Scientist: What is the target?

Colleague: It is FlgN, a bacterial chaperone involved in building the flagellum. The site is a broad helical surface with hydrophobic residues bordered by polar and charged ones.

Scientist: The binder is a 70-residue minibinder, and these are the starting sequences.

Target: MDQTSNNAITQLERMLLNILKEEFSFYQSLYILMDKQRDLIRYDKEESLLDLYAEIERCQRRIKESETRVTALQKKDARLFRLAAIHPEVRKLINSIATLIKKNMALAEDNNELLTNRHERIKNELDELRSSKKILQYMSEPEPTPQYVDGKS

Binder: MKKSREEKKEALEMLYELLDELEDSDDDGDDDDDDDDLILIFPILLPLFSYWMMIVVGDQQPFLRRRRRR

Predicted starting complex, target first:
Amino acid sequence: MDQTSNNAITQLERMLLNILKEEFSFYQSLYILMDKQRDLIRYDKEESLLDLYAEIERCQRRIKESETRVTALQKKDARLFRLAAIHPEVRKLINSIATLIKKNMALAEDNNELLTNRHERIKNELDELRSSKKILQYMSEPEPTPQYVDGKS
Amino acid sequence: MKKSREEKKEALEMLYELLDELEDSDDDGDDDDDDDDLILIFPILLPLFSYWMMIVVGDQQPFLRRRRRR
């Protein structure tokens, strides 16, 4: 029985648990933000969408930072990483994070489709406003038929 | 300066393939070995998702910012 190896495994298990619990919390937050984003897109709350986007970017950075910690632990000693990851609480967290990844991907894809549809609707409304602007330009001219000197008709 | 279109496509395909492998156990799911596969895949899954997020969230930005009307 190798006590030095057992201490290293236990230390890595504790570190990995702390990192994964934090990462799980960030993935949960991301899901809540994406679900809220879906509602805000459907109700055209433009200013709230900008604030929410900033929160999503912050959450994304936190997830990337946690990912870097996990990969650093694996690169340091891949064998110890596997032994630590067999721990039941670590395995449960890994499963939960993978599930949240799938859920977040599906929701983000739905939200991007909703944003695309919203963009096309706004574009059509903008084209209608351009047609109205042409009418307003016509109305602000003194006469619809003044014959200019050049007659460029 | 631009990302290769092929590199972007390959990364996204790898992510979806890994997610399919997590679901391919059909209903044999009483096997404990499936959890060991996830442990092996997990360190690869995280950076692929982070990359995917960067692309998907970045694609939203033009639709959310009202930079100018004129």

How is each variant judged?

Colleague: Against the parent sequence, meaning the best design so far. All structures and effects are inferred from computer predictions, and none is measured.

Scientist: What does Asp59→Asn do, in the binder's second helix?

Colleague: Predicted binding is essentially unchanged. Both side chains only graze the target's Asn112, so the charge seems to matter little. Asp59 stays.

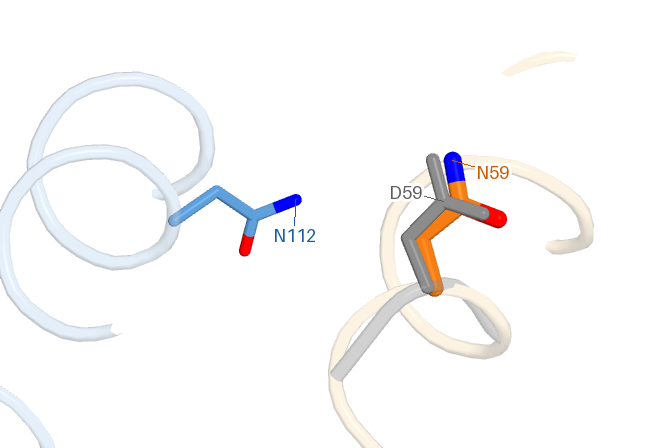
Asp59→Asn near the target's Asn112, with the old side chain gray, the new one orange and target residues blue. Dashes in these pictures mark polar contacts in a single prediction; the discussion ignores those that don't recur across predictions.

Scientist: And Ile39→Val with Leu45→Phe, in the same helix?

Colleague: The predicted effect is negative, so neither is kept. The shorter valine still meets the target's Ala85 but loses its Arg91, while phenylalanine adds the target's Ala98 to the contact with Ile101. The salt bridge to Arg91 passes from binder Asp35 to Asp36. Lost packing or added bulk could be responsible.

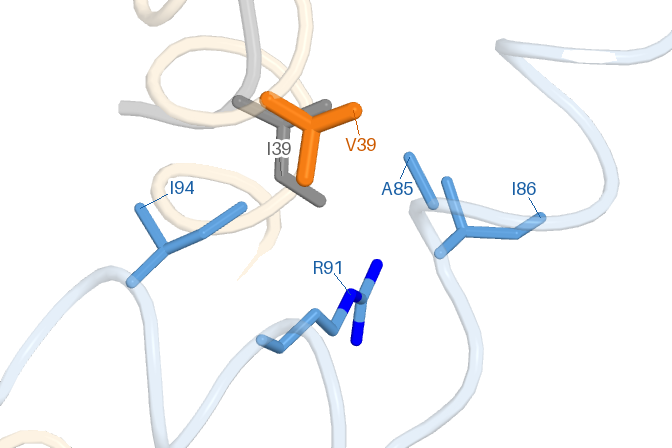
Ile39→Val with the target's Ala85, Ile86, Arg91 and Ile94.

Scientist: What about Met54→Thr?

Colleague: Predicted binding is stronger, and this becomes the parent sequence. Methionine hardly reaches the target's Gln60, whereas threonine hydrogen-bonds to it. A small hydroxyl-bearing side chain probably suits this polar spot, even though binder Val57 loses its contact with the target's Ile56.

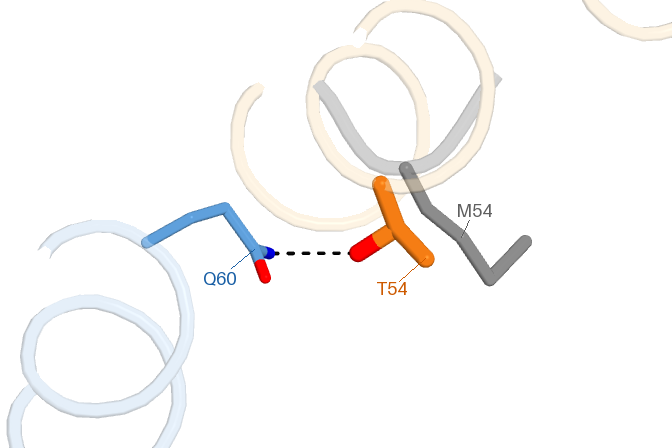
Met54→Thr beside the target's Gln60.

Scientist: How do Leu38→Tyr and Pro43→Phe fare together?

Colleague: Their predicted effect is positive, and both join Thr54 in the parent sequence. Leucine rests against the target's Ile94 and Asn95. Tyrosine keeps Ile94, lies against Arg91, and hydrogen-bonds to Asn95 and the Arg91 backbone. At binder position 43, phenylalanine retains the target's Phe81 and trades Gln74 for the hydrophobic Val70. Replacing proline may also steady the helix. Binder Asp26 and Asp36 gain salt bridges to the target's Arg91 and Arg82, respectively, while some packing by binder Ile39 and Leu46 is lost. Neither mutation can be credited alone.

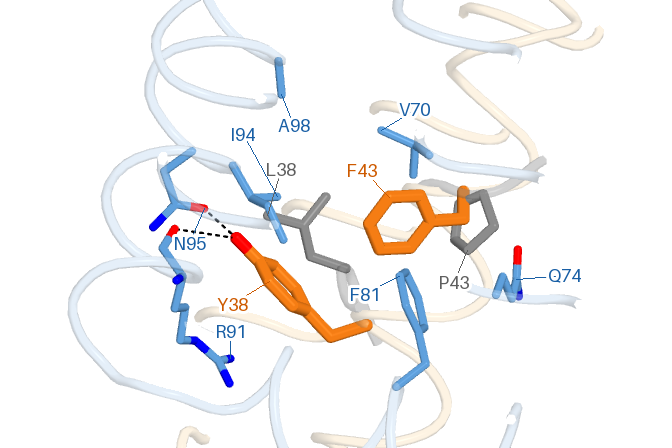
Leu38→Tyr and Pro43→Phe among target residues including Val70, Phe81, Arg91, Ile94 and Asn95.

Scientist: What happens with Tyr16→Arg, in the first helix?

Colleague: The predicted effect is neutral, so Tyr16 remains. Packing against the target's Met105 gives way to a salt bridge with its Glu109, and binder Tyr38 loses its bond to the Arg91 backbone. The gains and losses may cancel.

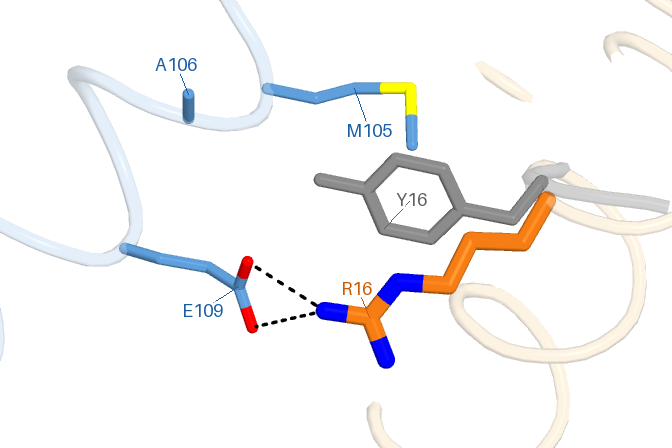
Tyr16→Arg near the target's Met105, Ala106 and Glu109.

Scientist: And Ser50→Asp with Trp52→Tyr, in the second helix?

Colleague: Predicted binding is weaker, and the pair is dropped. Serine makes only glancing contacts, and aspartate puts a negative charge near the target's Glu67. Tryptophan covers the target's Met105, Ala108 and Glu109, while the smaller tyrosine merely brushes Met105 and Glu109. Binder Asp36 also loses its salt bridge. Either repulsion or lost packing could explain the result.

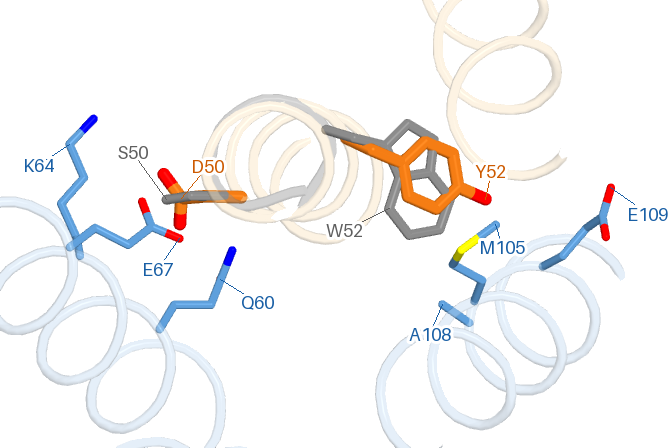
Ser50→Asp and Trp52→Tyr with target residues including Glu67, Met105, Ala108 and Glu109.

Scientist: What does Ser50→Asp do alone?

Colleague: It leaves predicted binding about level and is not kept. The like charge near the target's Glu67 is tolerated, and the hydrogen bond to the target's Gln60 shifts from binder Thr54 to the Met53 backbone. That points to losing Trp52 as the likelier cost in the pair.

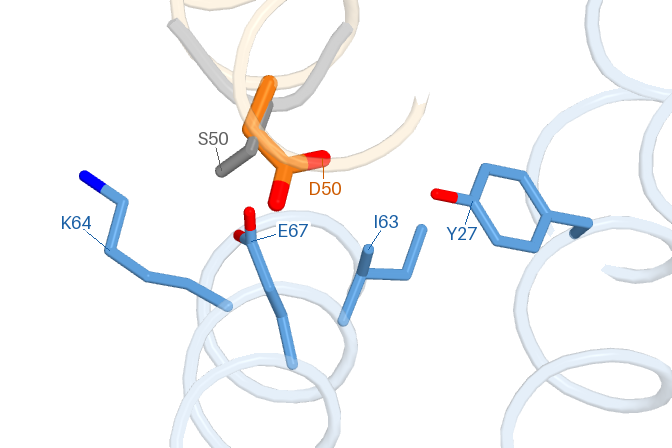
Ser50→Asp near the target's Tyr27, Lys64 and Glu67.

Scientist: What about Asp35→Thr?

Colleague: There is no appreciable predicted effect, so Asp35 stays. Threonine keeps the contact with the target's Ile86 but gives up the salt bridge to Arg91. Perhaps binder Asp26, which also pairs with that arginine, is enough.

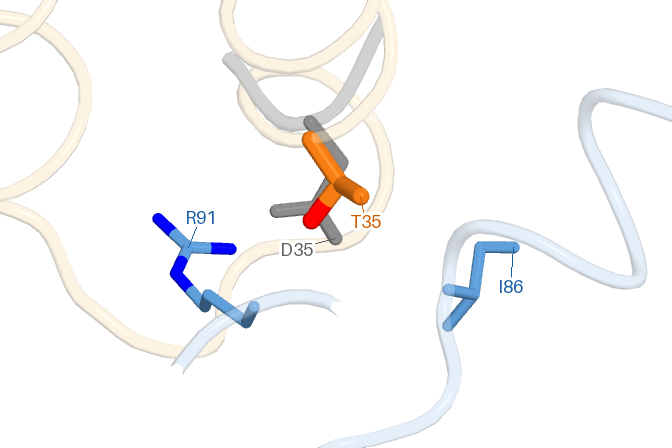
Asp35→Thr beside the target's Ile86 and Arg91.

Scientist: And Arg66→Glu, in the binder's tail?

Colleague: Predicted binding holds steady, and the parent sequence stands. Arginine has no consistent partner, while glutamate touches and hydrogen-bonds to the target's His119. A bond from a flexible tail may be worth little.

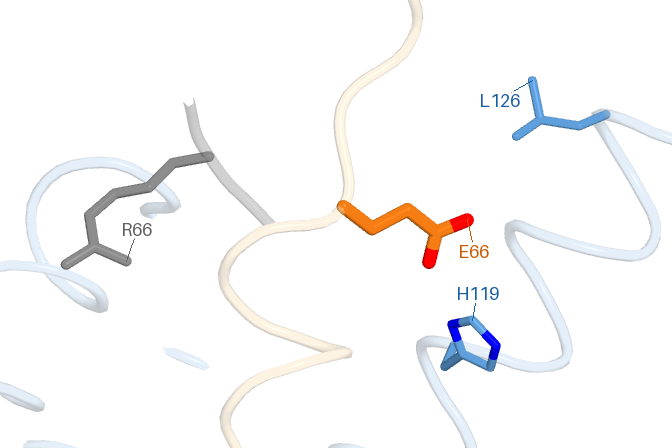
Arg66→Glu near the target's His119 and Leu126, with the old binder overlaid on the new pose.

Scientist: How does Leu46→Phe with Asp59→Thr turn out?

Colleague: The predicted effect is strongly negative, and both are discarded. Leucine sits against the target's Tyr27, whereas phenylalanine meets its Glu67, Ile97 and Ile101. Threonine, like aspartate, only grazes the target's Asn112. Binder Val56 loses its backbone hydrogen bond to Asn112, and Phe63 gains one to the target's Arg118. I suspect the larger ring disturbs the helix's seating, since position 59 tolerates asparagine, but neither mutation is tested alone.

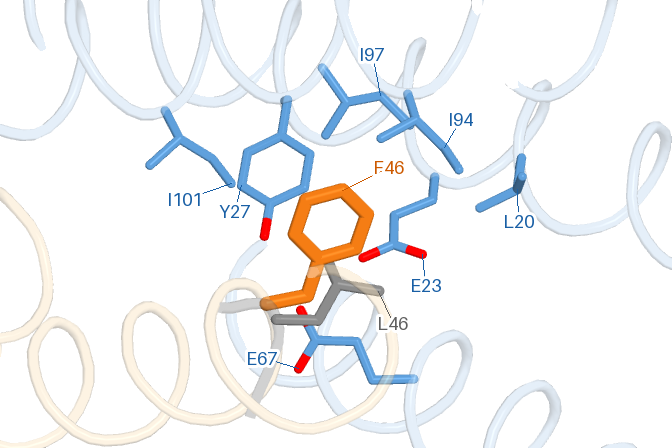
Leu46→Phe among target residues including Tyr27, Glu67, Ile97 and Ile101.

Scientist: What does Pro47→Ala do?

Colleague: Its predicted effect is negligible, and Pro47 remains. Proline scarcely touches the target's Glu67. Alanine frees a backbone amide and hydrogen-bonds to that residue through its backbone. The first helix gains some packing and binder Ile39 loses the target's Ile86, with no net benefit.

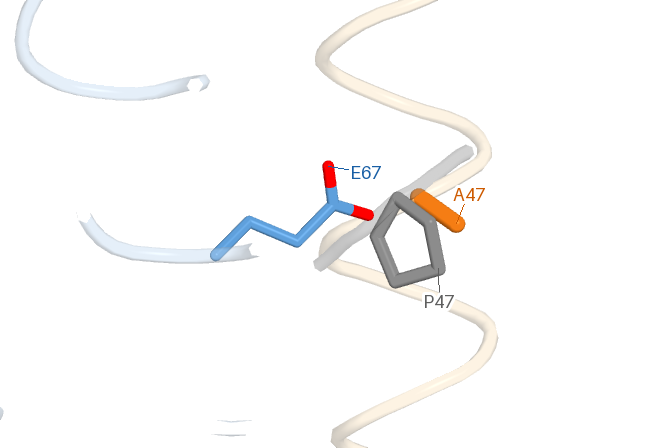
Pro47→Ala beside the target's Glu67.

Scientist: And Ile39→Leu with Pro47→Val?

Colleague: Predicted binding is much the same, so neither carries forward. Leucine keeps the target's Ala85 and swaps Ile86 for Arg82, while valine stays at the fringe of Glu67. Binder Leu45 picks up the target's Ala98. Position 39 seems to accept a similar-sized hydrophobic residue.

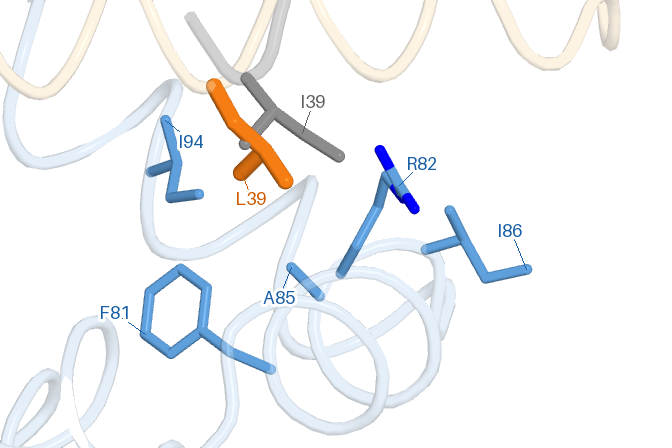
Ile39→Leu with target residues including Arg82, Ala85 and Ile86.

Scientist: What about Asp26→Ser, in the first helix?

Colleague: The predicted effect is again neutral, and Asp26 stays. Its salt bridge to the target's Arg91 disappears, leaving serine loosely near Arg91 and Asn95. Either Asp26 or Asp35 appears dispensable, though removing both is untested.

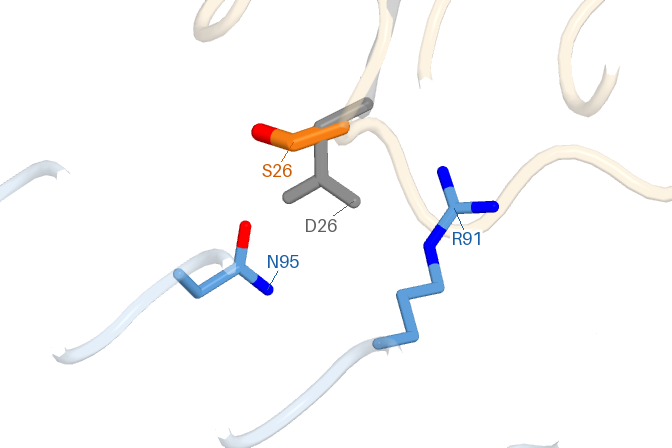
Asp26→Ser near the target's Arg91 and Asn95.

Scientist: What happens with Tyr38→His?

Colleague: Predicted binding hardly moves, so tyrosine is retained. Histidine still lies against the target's Arg91 and hydrogen-bonds to Asn95, but loses Ile94 and the bond to the Arg91 backbone. A smaller polar ring apparently suffices.

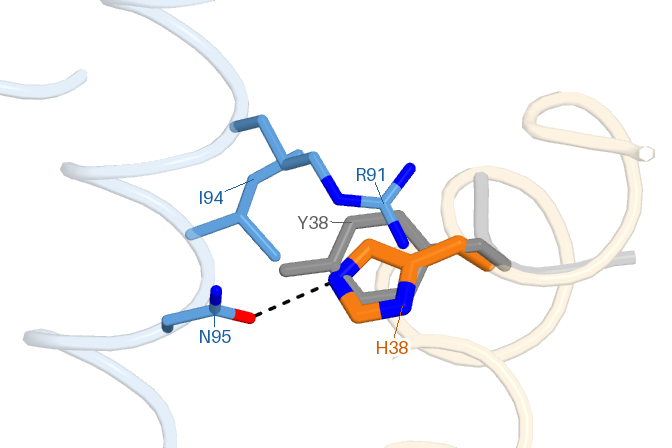
Tyr38→His with the target's Arg91, Ile94 and Asn95.

Scientist: And Phe49→Asn with Gln60→Glu, both in the binder's second helix?

Colleague: Predicted binding is far weaker, and the parent sequence stands. Phe49 normally nestles among the target's Tyr27, Leu30, Ile101, Asn104 and Met105. Binder Gln60 hydrogen-bonds to the target's Gln37 and Asn112 and rests against Tyr53 and Leu115. The variant cannot be placed reliably, so its contacts are unknown. Losing a hydrophobic anchor or charging a well-packed amide could each be costly.

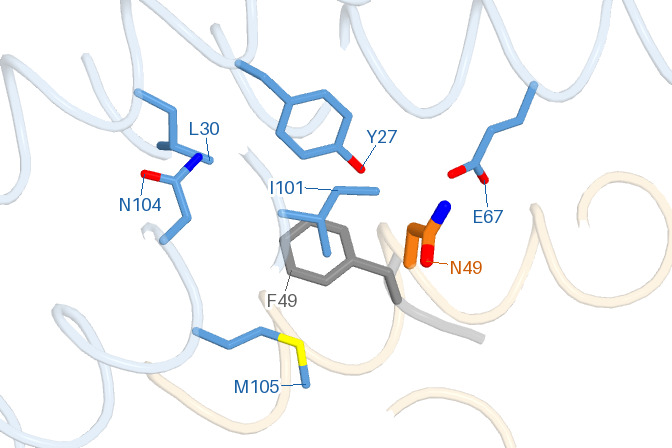
Phe49→Asn with target residues including Tyr27, Leu30, Ile101 and Met105.

Scientist: What does Leu12→Gln do, in the first helix?

Colleague: It makes no real difference to predicted binding and is not kept. Both side chains lean on the target's Glu109, so this position seems not to need a hydrophobic residue. Elsewhere, some packing is lost or rearranged, and binder Arg66 gains a salt bridge to the target's Glu46.

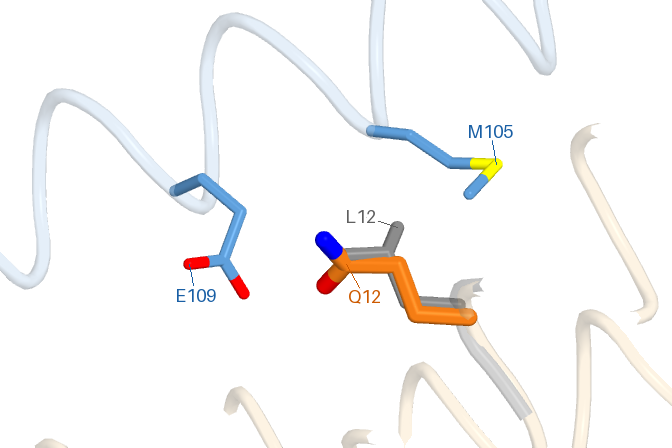
Leu12→Gln near the target's Met105 and Glu109.

Scientist: Which design is best overall?

Colleague: The one carrying Leu38→Tyr, Pro43→Phe and Met54→Thr. Its predicted binding is much stronger than the starting design's, and its modelled interface is confident.

Final binder: MKKSREEKKEALEMLYELLDELEDSDDDGDDDDDDDDYILIFFILLPLFSYWMTIVVGDQQPFLRRRRRR

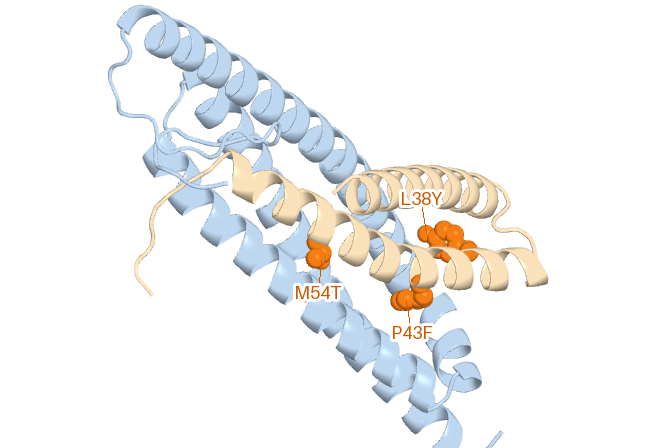
The final complex, with the target pale blue, the binder pale orange and side chains that differ from the start as orange spheres.

Scientist: So what does this target want from a binder?

Colleague: The predictions favor a hydrophobic face along the binder's second helix: Phe42 against the target's Ile94 and Ile97, Leu46 against Tyr27, Phe49 between Leu30 and Ile101, and Trp52 over Met105 and Ala108. Around it they favor a small hydrogen-bonding residue at binder position 54, a polar ring at 38 together with phenylalanine at 43, and a neutral amide at 60 for the target's Gln37 and Asn112. Binder positions 12, 16, 26, 35, 47, 50 and 66 tolerate the substitutions tried, and an extra polar contact does not guarantee a gain.

The predictions argue against shrinking Trp52, enlarging Leu45 or Leu46, shortening Ile39, making position 49 polar or charging position 60. Each of those warnings comes from a paired change, so the individual blame remains an inference.